# Shaping a nanobody interface against PrtN

The target is the pyocin activator protein PrtN from Pseudomonadota: MNTVFLLMAEFGQADIPLEILASKYLGMSRKESAMKAMRGELPFPAFRMGSQKSPWMVRVTDLAEYLDSARKKSTQDWEARQSARH

The starting binder is a nanobody: QLQLQESGPGLVKPSETLSLTCTVSGGPVLTPGTAAGWIRQPPGKGLEWIGHIYHNGKTVYNPSLENRVTISVDTSKNQFSLKLSSVTAADTAVYYCARRDFLDDYSDHRGQGTLVTVSS

The two are predicted to dock like this:
Amino acid sequence: MNTVFLLMAEFGQADIPLEILASKYLGMSRKESAMKAMRGELPFPAFRMGSQKSPWMVRVTDLAEYLDSARKKSTQDWEARQSARH
Amino acid sequence: QLQLQESGPGLVKPSETLSLTCTVSGGPVLTPGTAAGWIRQPPGKGLEWIGHIYHNGKTVYNPSLENRVTISVDTSKNQFSLKLSSVTAADTAVYYCARRDFLDDYSDHRGQGTLVTVSS
């Protein structure tokens, strides 16, 4: 399953406003996500289009890469815990 | 057991370029879900994030510095670097290299820091 394709189906755009992603994928408020973007504390790159008043944006391919990495990490952690139990 | 070590000149003249290198040992400098970058602490002030580079080569910089900052990676040497152009006395600080793993809450690593003084 191509994660970029699924994200495009959900959001309909190649560059997604960070504020839309904040609660669903980051579990944080719009303000907190913007602060983390400015501090480089997000797990993917964010950028502004133009002025400092412009919203923070995230490229769908960068979001997809992060989500795929998180899924792979979760699977690896689960497998490691199963091995340690036996 | 991942370790980071800053290296570079401790004294830089005004208007010149500050150049630092961070050497990473005990693991690769970048993997998916990680970023490598720089923070600094001017004397008597709090920590200031400079910027970092992600596994895919994209960079994010502090907006107050972005016109003067370049961060790059050399995977063959397992190193990443900072170049800060047109320095002034305000750029005097302890500079730390750092590597953050966004998928592992306990894997943030930071070097011991190196003082860079901007002075004639």

Residues are numbered sequentially along each chain, without an antibody numbering scheme. The site centres on a target loop, Gly40 to Pro45, met by the binder's CDR2 and CDR3 loops. Beside it, a helical target surface presents acidic Asp62 and Glu65, followed by Tyr66, Ser69, Ala70 and Lys73.

All structures and effects on binding are computational predictions, not measurements. Each mutant is compared with its parent, the best design so far.

## 1. His52→Ser + Leu103→Met

In CDR2, His52 lies against target Gly40 and hydrogen-bonds to its backbone. In CDR3, Leu103 rests on target Tyr66, Ser69, Ala70 and Lys73. The predicted change in binding is negligible, and the parent stays. Ser52 only grazes Gly40, while Met103 keeps leucine's partners, suggesting that a flexible hydrophobic chain can serve there.

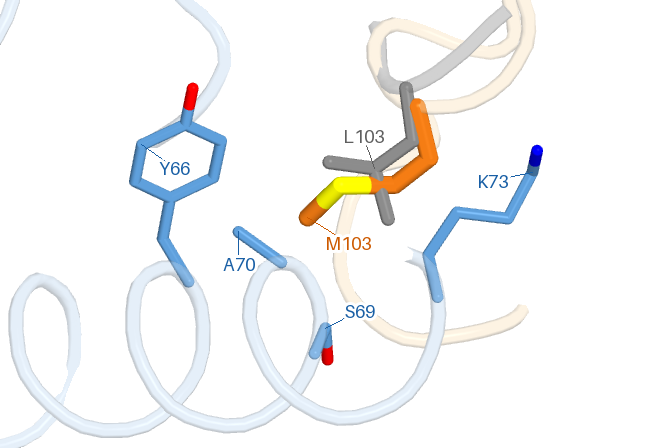
Leu103→Met beside target Tyr66, Ser69, Ala70 and Lys73, with the old side chain gray, the new one orange and target residues blue. These views use one predicted model apiece and draw its polar contacts as dashes; some don't hold up in repeat predictions, and the text doesn't count them.

## 2. Thr34→Val

Thr34, in CDR1, makes no lasting contact with the target. The mutant shows essentially unchanged predicted binding and is not kept. Valine also stays off the target, which probably explains the indifference.

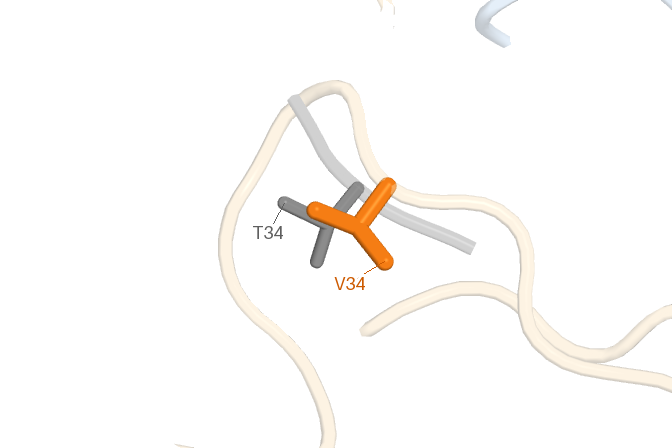
Thr34→Val, with no target residue near enough to draw.

## 3. Leu103→Phe

An aromatic ring replaces the leucine lying against target Tyr66, Ser69, Ala70 and Lys73. The model indicates a weaker interface, so leucine stays. The mutant cannot be placed reliably, but the rigid ring may be too bulky for this helical patch.

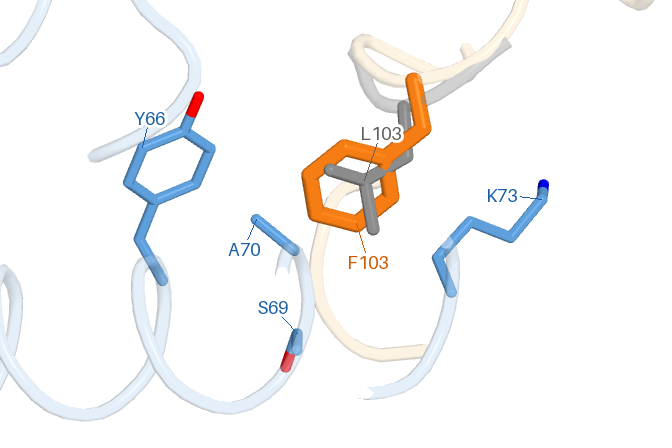
Leu103→Phe with target Tyr66, Ser69, Ala70 and Lys73.

## 4. Ala35→Tyr + Lys58→Gln

Ala35, in CDR1, has no steady partner. Lys58, in CDR2, touches target Pro45 and forms a salt bridge with Asp62. Predicted affinity rises greatly, and this mutant becomes the parent.

Tyr35 reaches target Glu41, while Gln58 stays on Pro45 and trades the salt bridge for a hydrogen bond to the target's Ala46 backbone. Binder Gly33 gains a backbone hydrogen bond with target Pro43 and binder Tyr54 engages the loop further, although binder Trp49 and Phe102 lose contact with target Gly40 and Glu41, respectively. A closer fit along the loop plausibly explains the gain, but neither mutation can be credited alone.

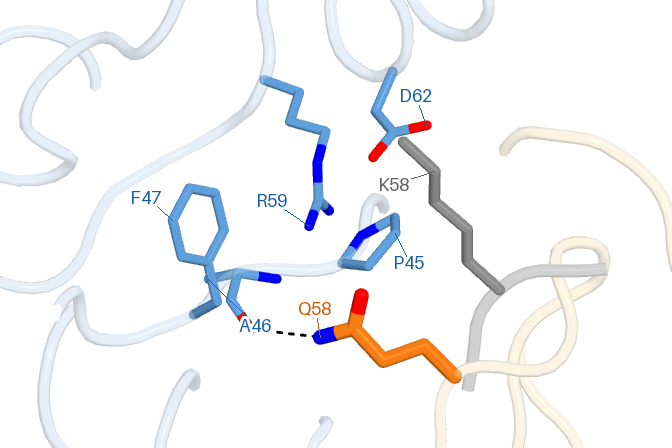
Lys58→Gln with target Pro45, Ala46, Phe47, Arg59 and Asp62.

## 5. His55→Leu

His55, in CDR2, hydrogen-bonds to target Glu65. The model returns about the same binding, and histidine is retained. Leu55 merely brushes Glu65, while binder Phe102 regains target Glu41. The lost bond seems to contribute little, perhaps because water competes for it.

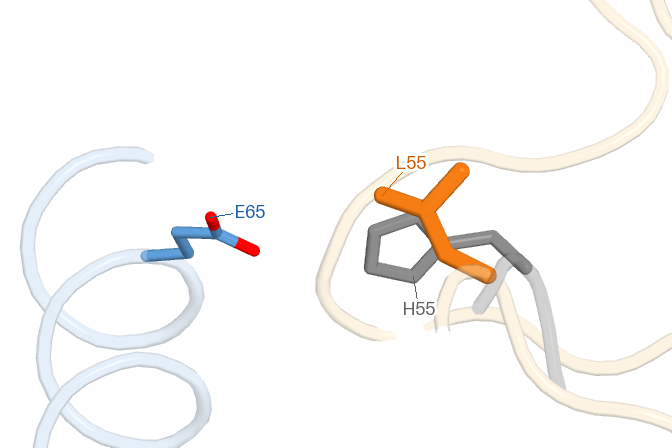
His55→Leu beside target Glu65.

## 6. Leu103→Asp

In the current parent, Leu103 contacts target Tyr66, Ser69 and Ala70. The mutant is expected to bind far less tightly and is set aside. No dependable bound arrangement emerges. A likely cause is the cost of stripping water from a carboxylate on a largely nonpolar patch.

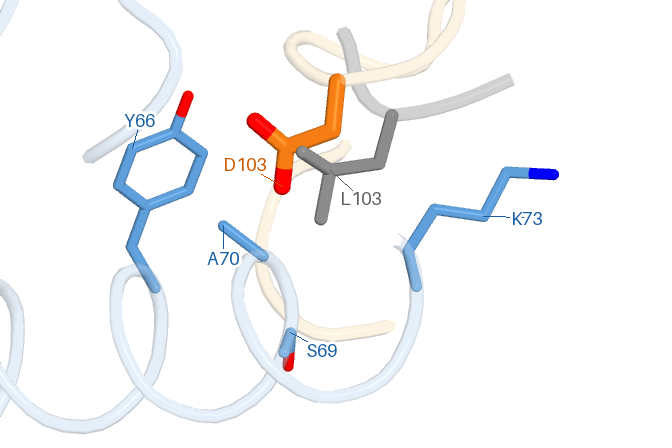
Leu103→Asp laid onto the parent's pose, with target Tyr66, Ser69, Ala70 and Lys73.

## 7. Pro32→Tyr + Leu103→Ile

Pro32, in CDR1, leans on target Glu65, and Leu103 covers target Tyr66, Ser69 and Ala70. The computed change is a large decrease in binding, so neither mutation is kept. The complex is too uncertain to interpret. Tyrosine's bulk, isoleucine's branching near the backbone, or both could be responsible.

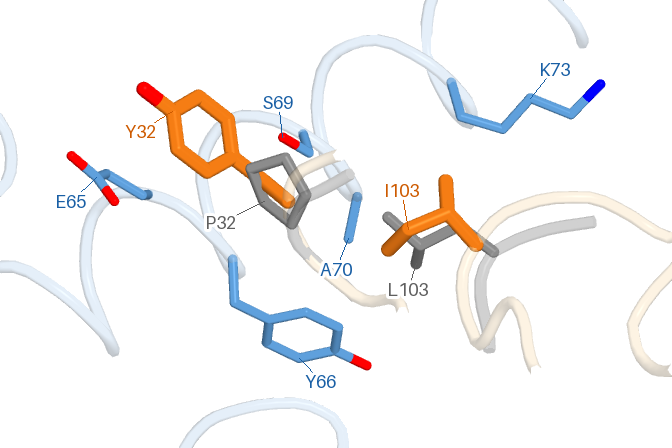
Pro32→Tyr + Leu103→Ile with target Glu65, Tyr66, Ser69, Ala70 and Lys73.

## 8. Pro32→Gly

Here the proline against target Glu65 changes alone. The mutant shows reduced predicted binding, and proline stays. The Gly32 backbone hydrogen-bonds to target Ser69, but contacts shift elsewhere: binder Tyr35, for example, leaves target Glu41. Proline's rigidity may hold CDR1 in a shape that flexible glycine cannot maintain.

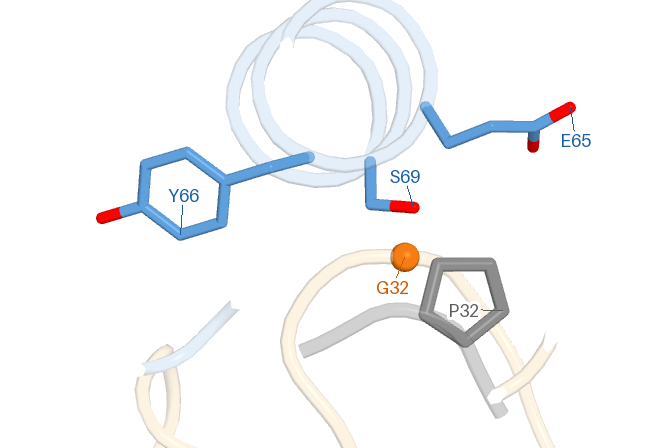
Pro32→Gly with target Glu65, Tyr66 and Ser69.

## 9. Tyr54→Phe

Tyr54, in CDR2, sits among target Gly40, Leu42, Phe44 and Pro45, hydrogen-bonding to the backbone of the first two. The model indicates a stronger interface, and the mutant becomes the parent. Phe54 gives up those bonds but still meets Gly40, Phe44 and Pro45, while binder His52 and Phe102 gain contact with target Glu41. Burying the hydroxyl may have cost more than its bonds repaid.

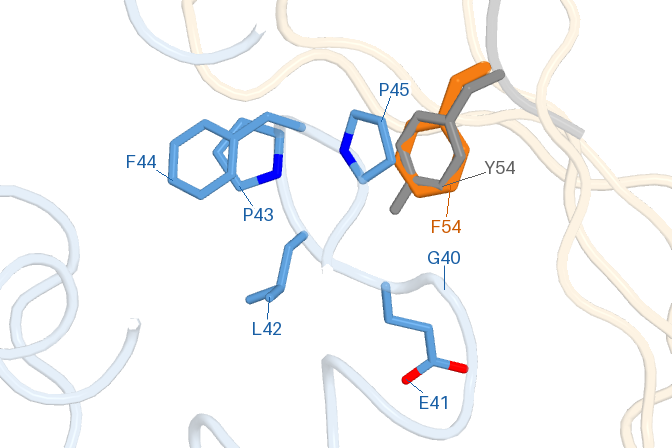
Tyr54→Phe with the target loop from Gly40 to Pro45.

## 10. Tyr35→Trp

The binder's Tyr35 lies against target Glu41. Predicted affinity falls sharply relative to the parent, which is retained. Trp35 still touches Glu41, so the contacts do not explain the loss.

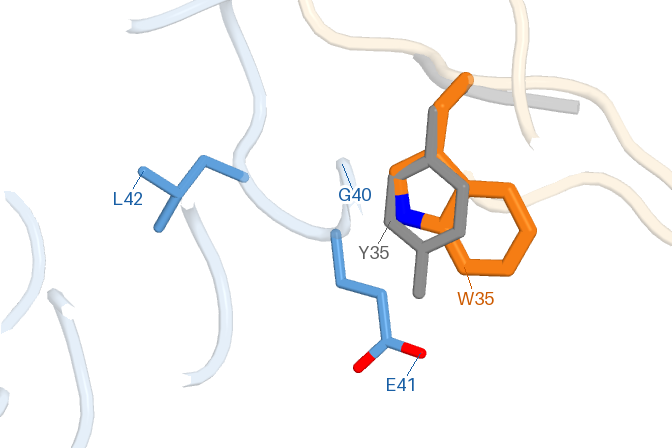
Tyr35→Trp with target Gly40, Glu41 and Leu42.

## 11. Phe54→Asn

A small amide replaces the ring resting on target Gly40, Phe44 and Pro45. The model returns severely impaired binding, so phenylalanine stays. The mutant finds no well-defined position. Both tyrosine and phenylalanine offer the target loop a broad flat surface, which asparagine presumably cannot replace.

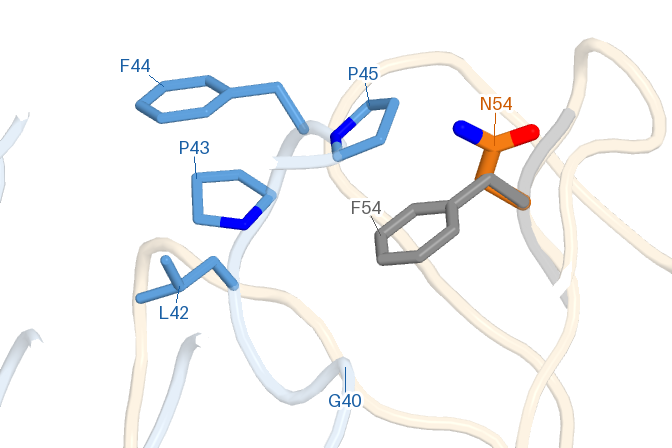
Phe54→Asn laid onto the parent's pose, with target Gly40 and Leu42 to Pro45.

## 12. Val60→Tyr

Val60, in CDR2, now sits against target Arg39 and Gly40. The mutant is expected to bind much less tightly than the parent and is dropped. Its placement is unresolved, but a space that suits valine may be too tight for tyrosine.

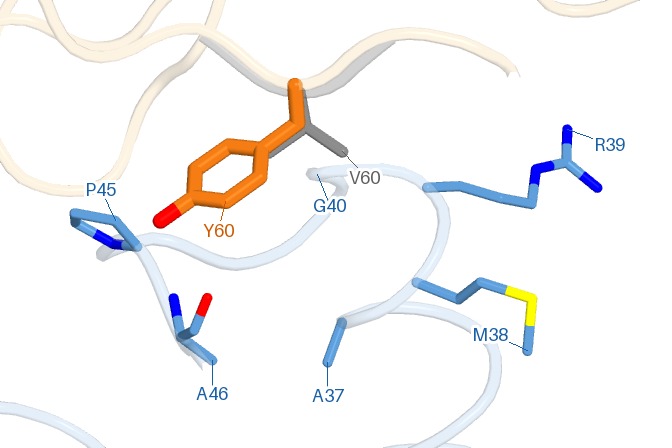
Val60→Tyr laid onto the parent's pose, with target Ala37 to Gly40, Pro45 and Ala46.

## 13. Asn56→Asp

Asn56, in CDR2, hydrogen-bonds to target Asp62. The predicted change is a steep decrease in binding, and the parent stands. No trustworthy complex results. Since the shape hardly changes, repulsion from the target's Asp62 and Glu65 is a likely cause, along with the loss of a hydrogen-bond donor.

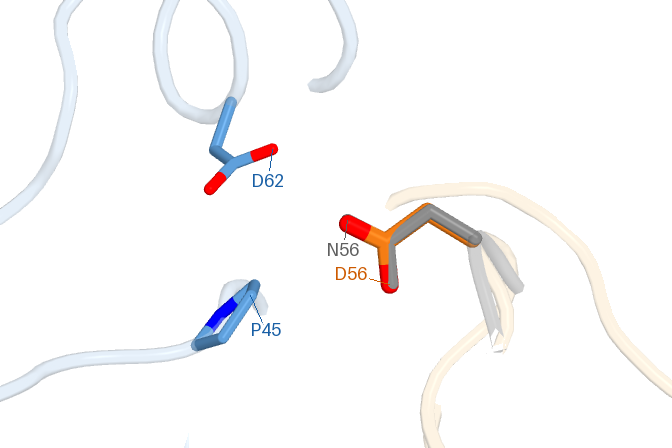
Asn56→Asp laid onto the parent's pose, with target Pro45 and Asp62.

## 14. Leu103→Asp

This mutation recurs in the parent carrying Phe54, where Leu103 still covers target Tyr66, Ser69 and Ala70. The mutant shows greatly reduced predicted binding and is discarded. Asp103 touches and hydrogen-bonds to Tyr66 but leaves Ser69 and Ala70, and contacts with target Arg39 and Glu41 are lost elsewhere. The polar bond apparently cannot replace hydrophobic coverage.

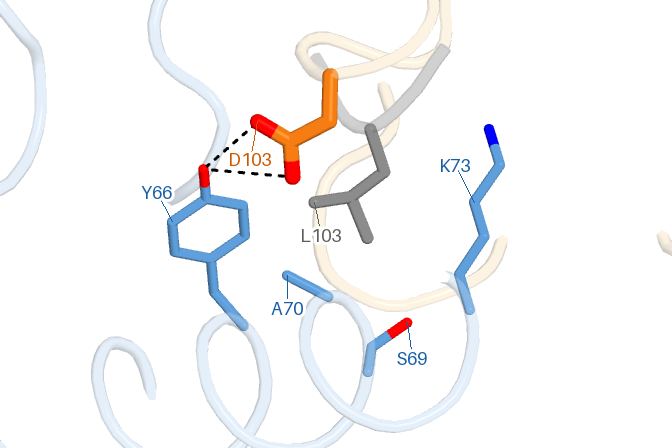
Leu103→Asp with target Tyr66, Ser69, Ala70 and Lys73.

## 15. Pro32→Val + Tyr35→Gln

In CDR1, Pro32 touches target Glu65 and Tyr35 touches target Glu41. The model indicates a much weaker interface, so both are retained. Val32 spreads over target Glu65, Tyr66 and Ser69, and Gln35 hydrogen-bonds to the target backbone at Gly40 and Leu42. However, binder Gly33 and His52 lose their bonds to the backbone of target Pro43 and Arg39, respectively. The fit against the loop may be disturbed, though the two mutations' effects cannot be separated.

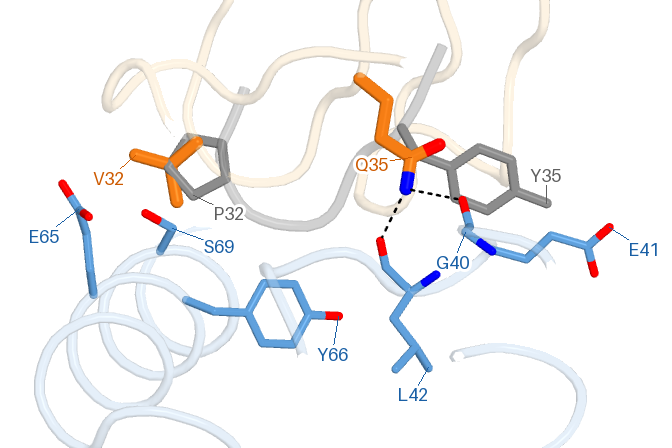
Pro32→Val + Tyr35→Gln with target Gly40 to Leu42, Glu65, Tyr66 and Ser69.

## 16. Asn56→Arg

A long, positive side chain replaces the asparagine bonded to target Asp62. Predicted affinity increases over the parent, and the mutation is kept. Arg56 forms a salt bridge with target Glu65 instead. Together with the aspartate result, this suggests that charge complementarity matters here.

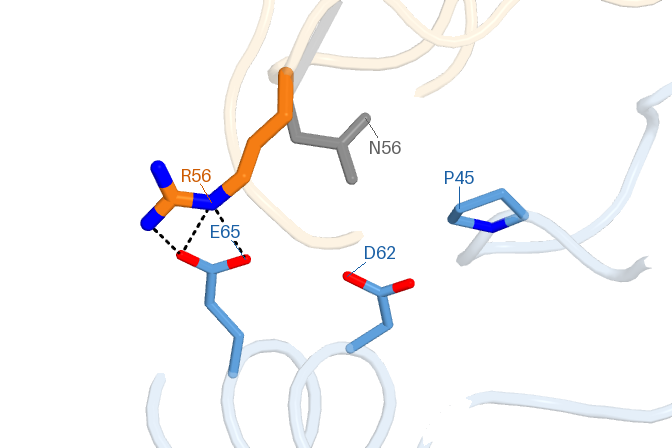
Asn56→Arg with target Pro45, Asp62 and Glu65.

## What the target wants

The best design carries Ala35→Tyr + Tyr54→Phe + Asn56→Arg + Lys58→Gln: QLQLQESGPGLVKPSETLSLTCTVSGGPVLTPGTYAGWIRQPPGKGLEWIGHIFHRGQTVYNPSLENRVTISVDTSKNQFSLKLSSVTAADTAVYYCARRDFLDDYSDHRGQGTLVTVSS

It is predicted to bind far better than the start, with moderate confidence in the modelled interface.

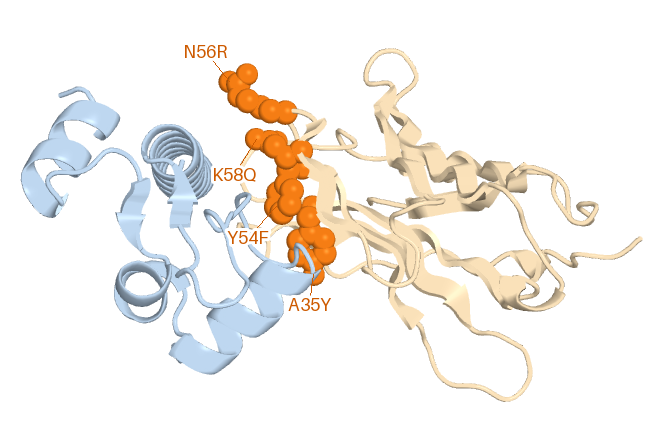
The final complex, with the target pale blue, the binder pale orange and side chains that differ from the start as orange spheres.

Along the target's Gly40 to Pro45 loop, the predictions favor an aromatic ring at binder position 54, preferably phenylalanine, and a compact valine at 60. They also favor binder Tyr35 and Gln58, which were introduced only as a pair. On the helical surface, they favor a positive charge at binder position 56 for the acidic patch, a rigid proline at 32, and leucine at 103 against target Tyr66, Ser69 and Ala70, with methionine apparently tolerated.

The predictions argue against aspartate at binder positions 56 and 103, asparagine at 54, glycine at 32, and bulkier aromatic replacements at 35, 60 and 103. Across these mutants, snug packing and suitable charge appear to be better guides to predicted binding than added hydrogen bonds.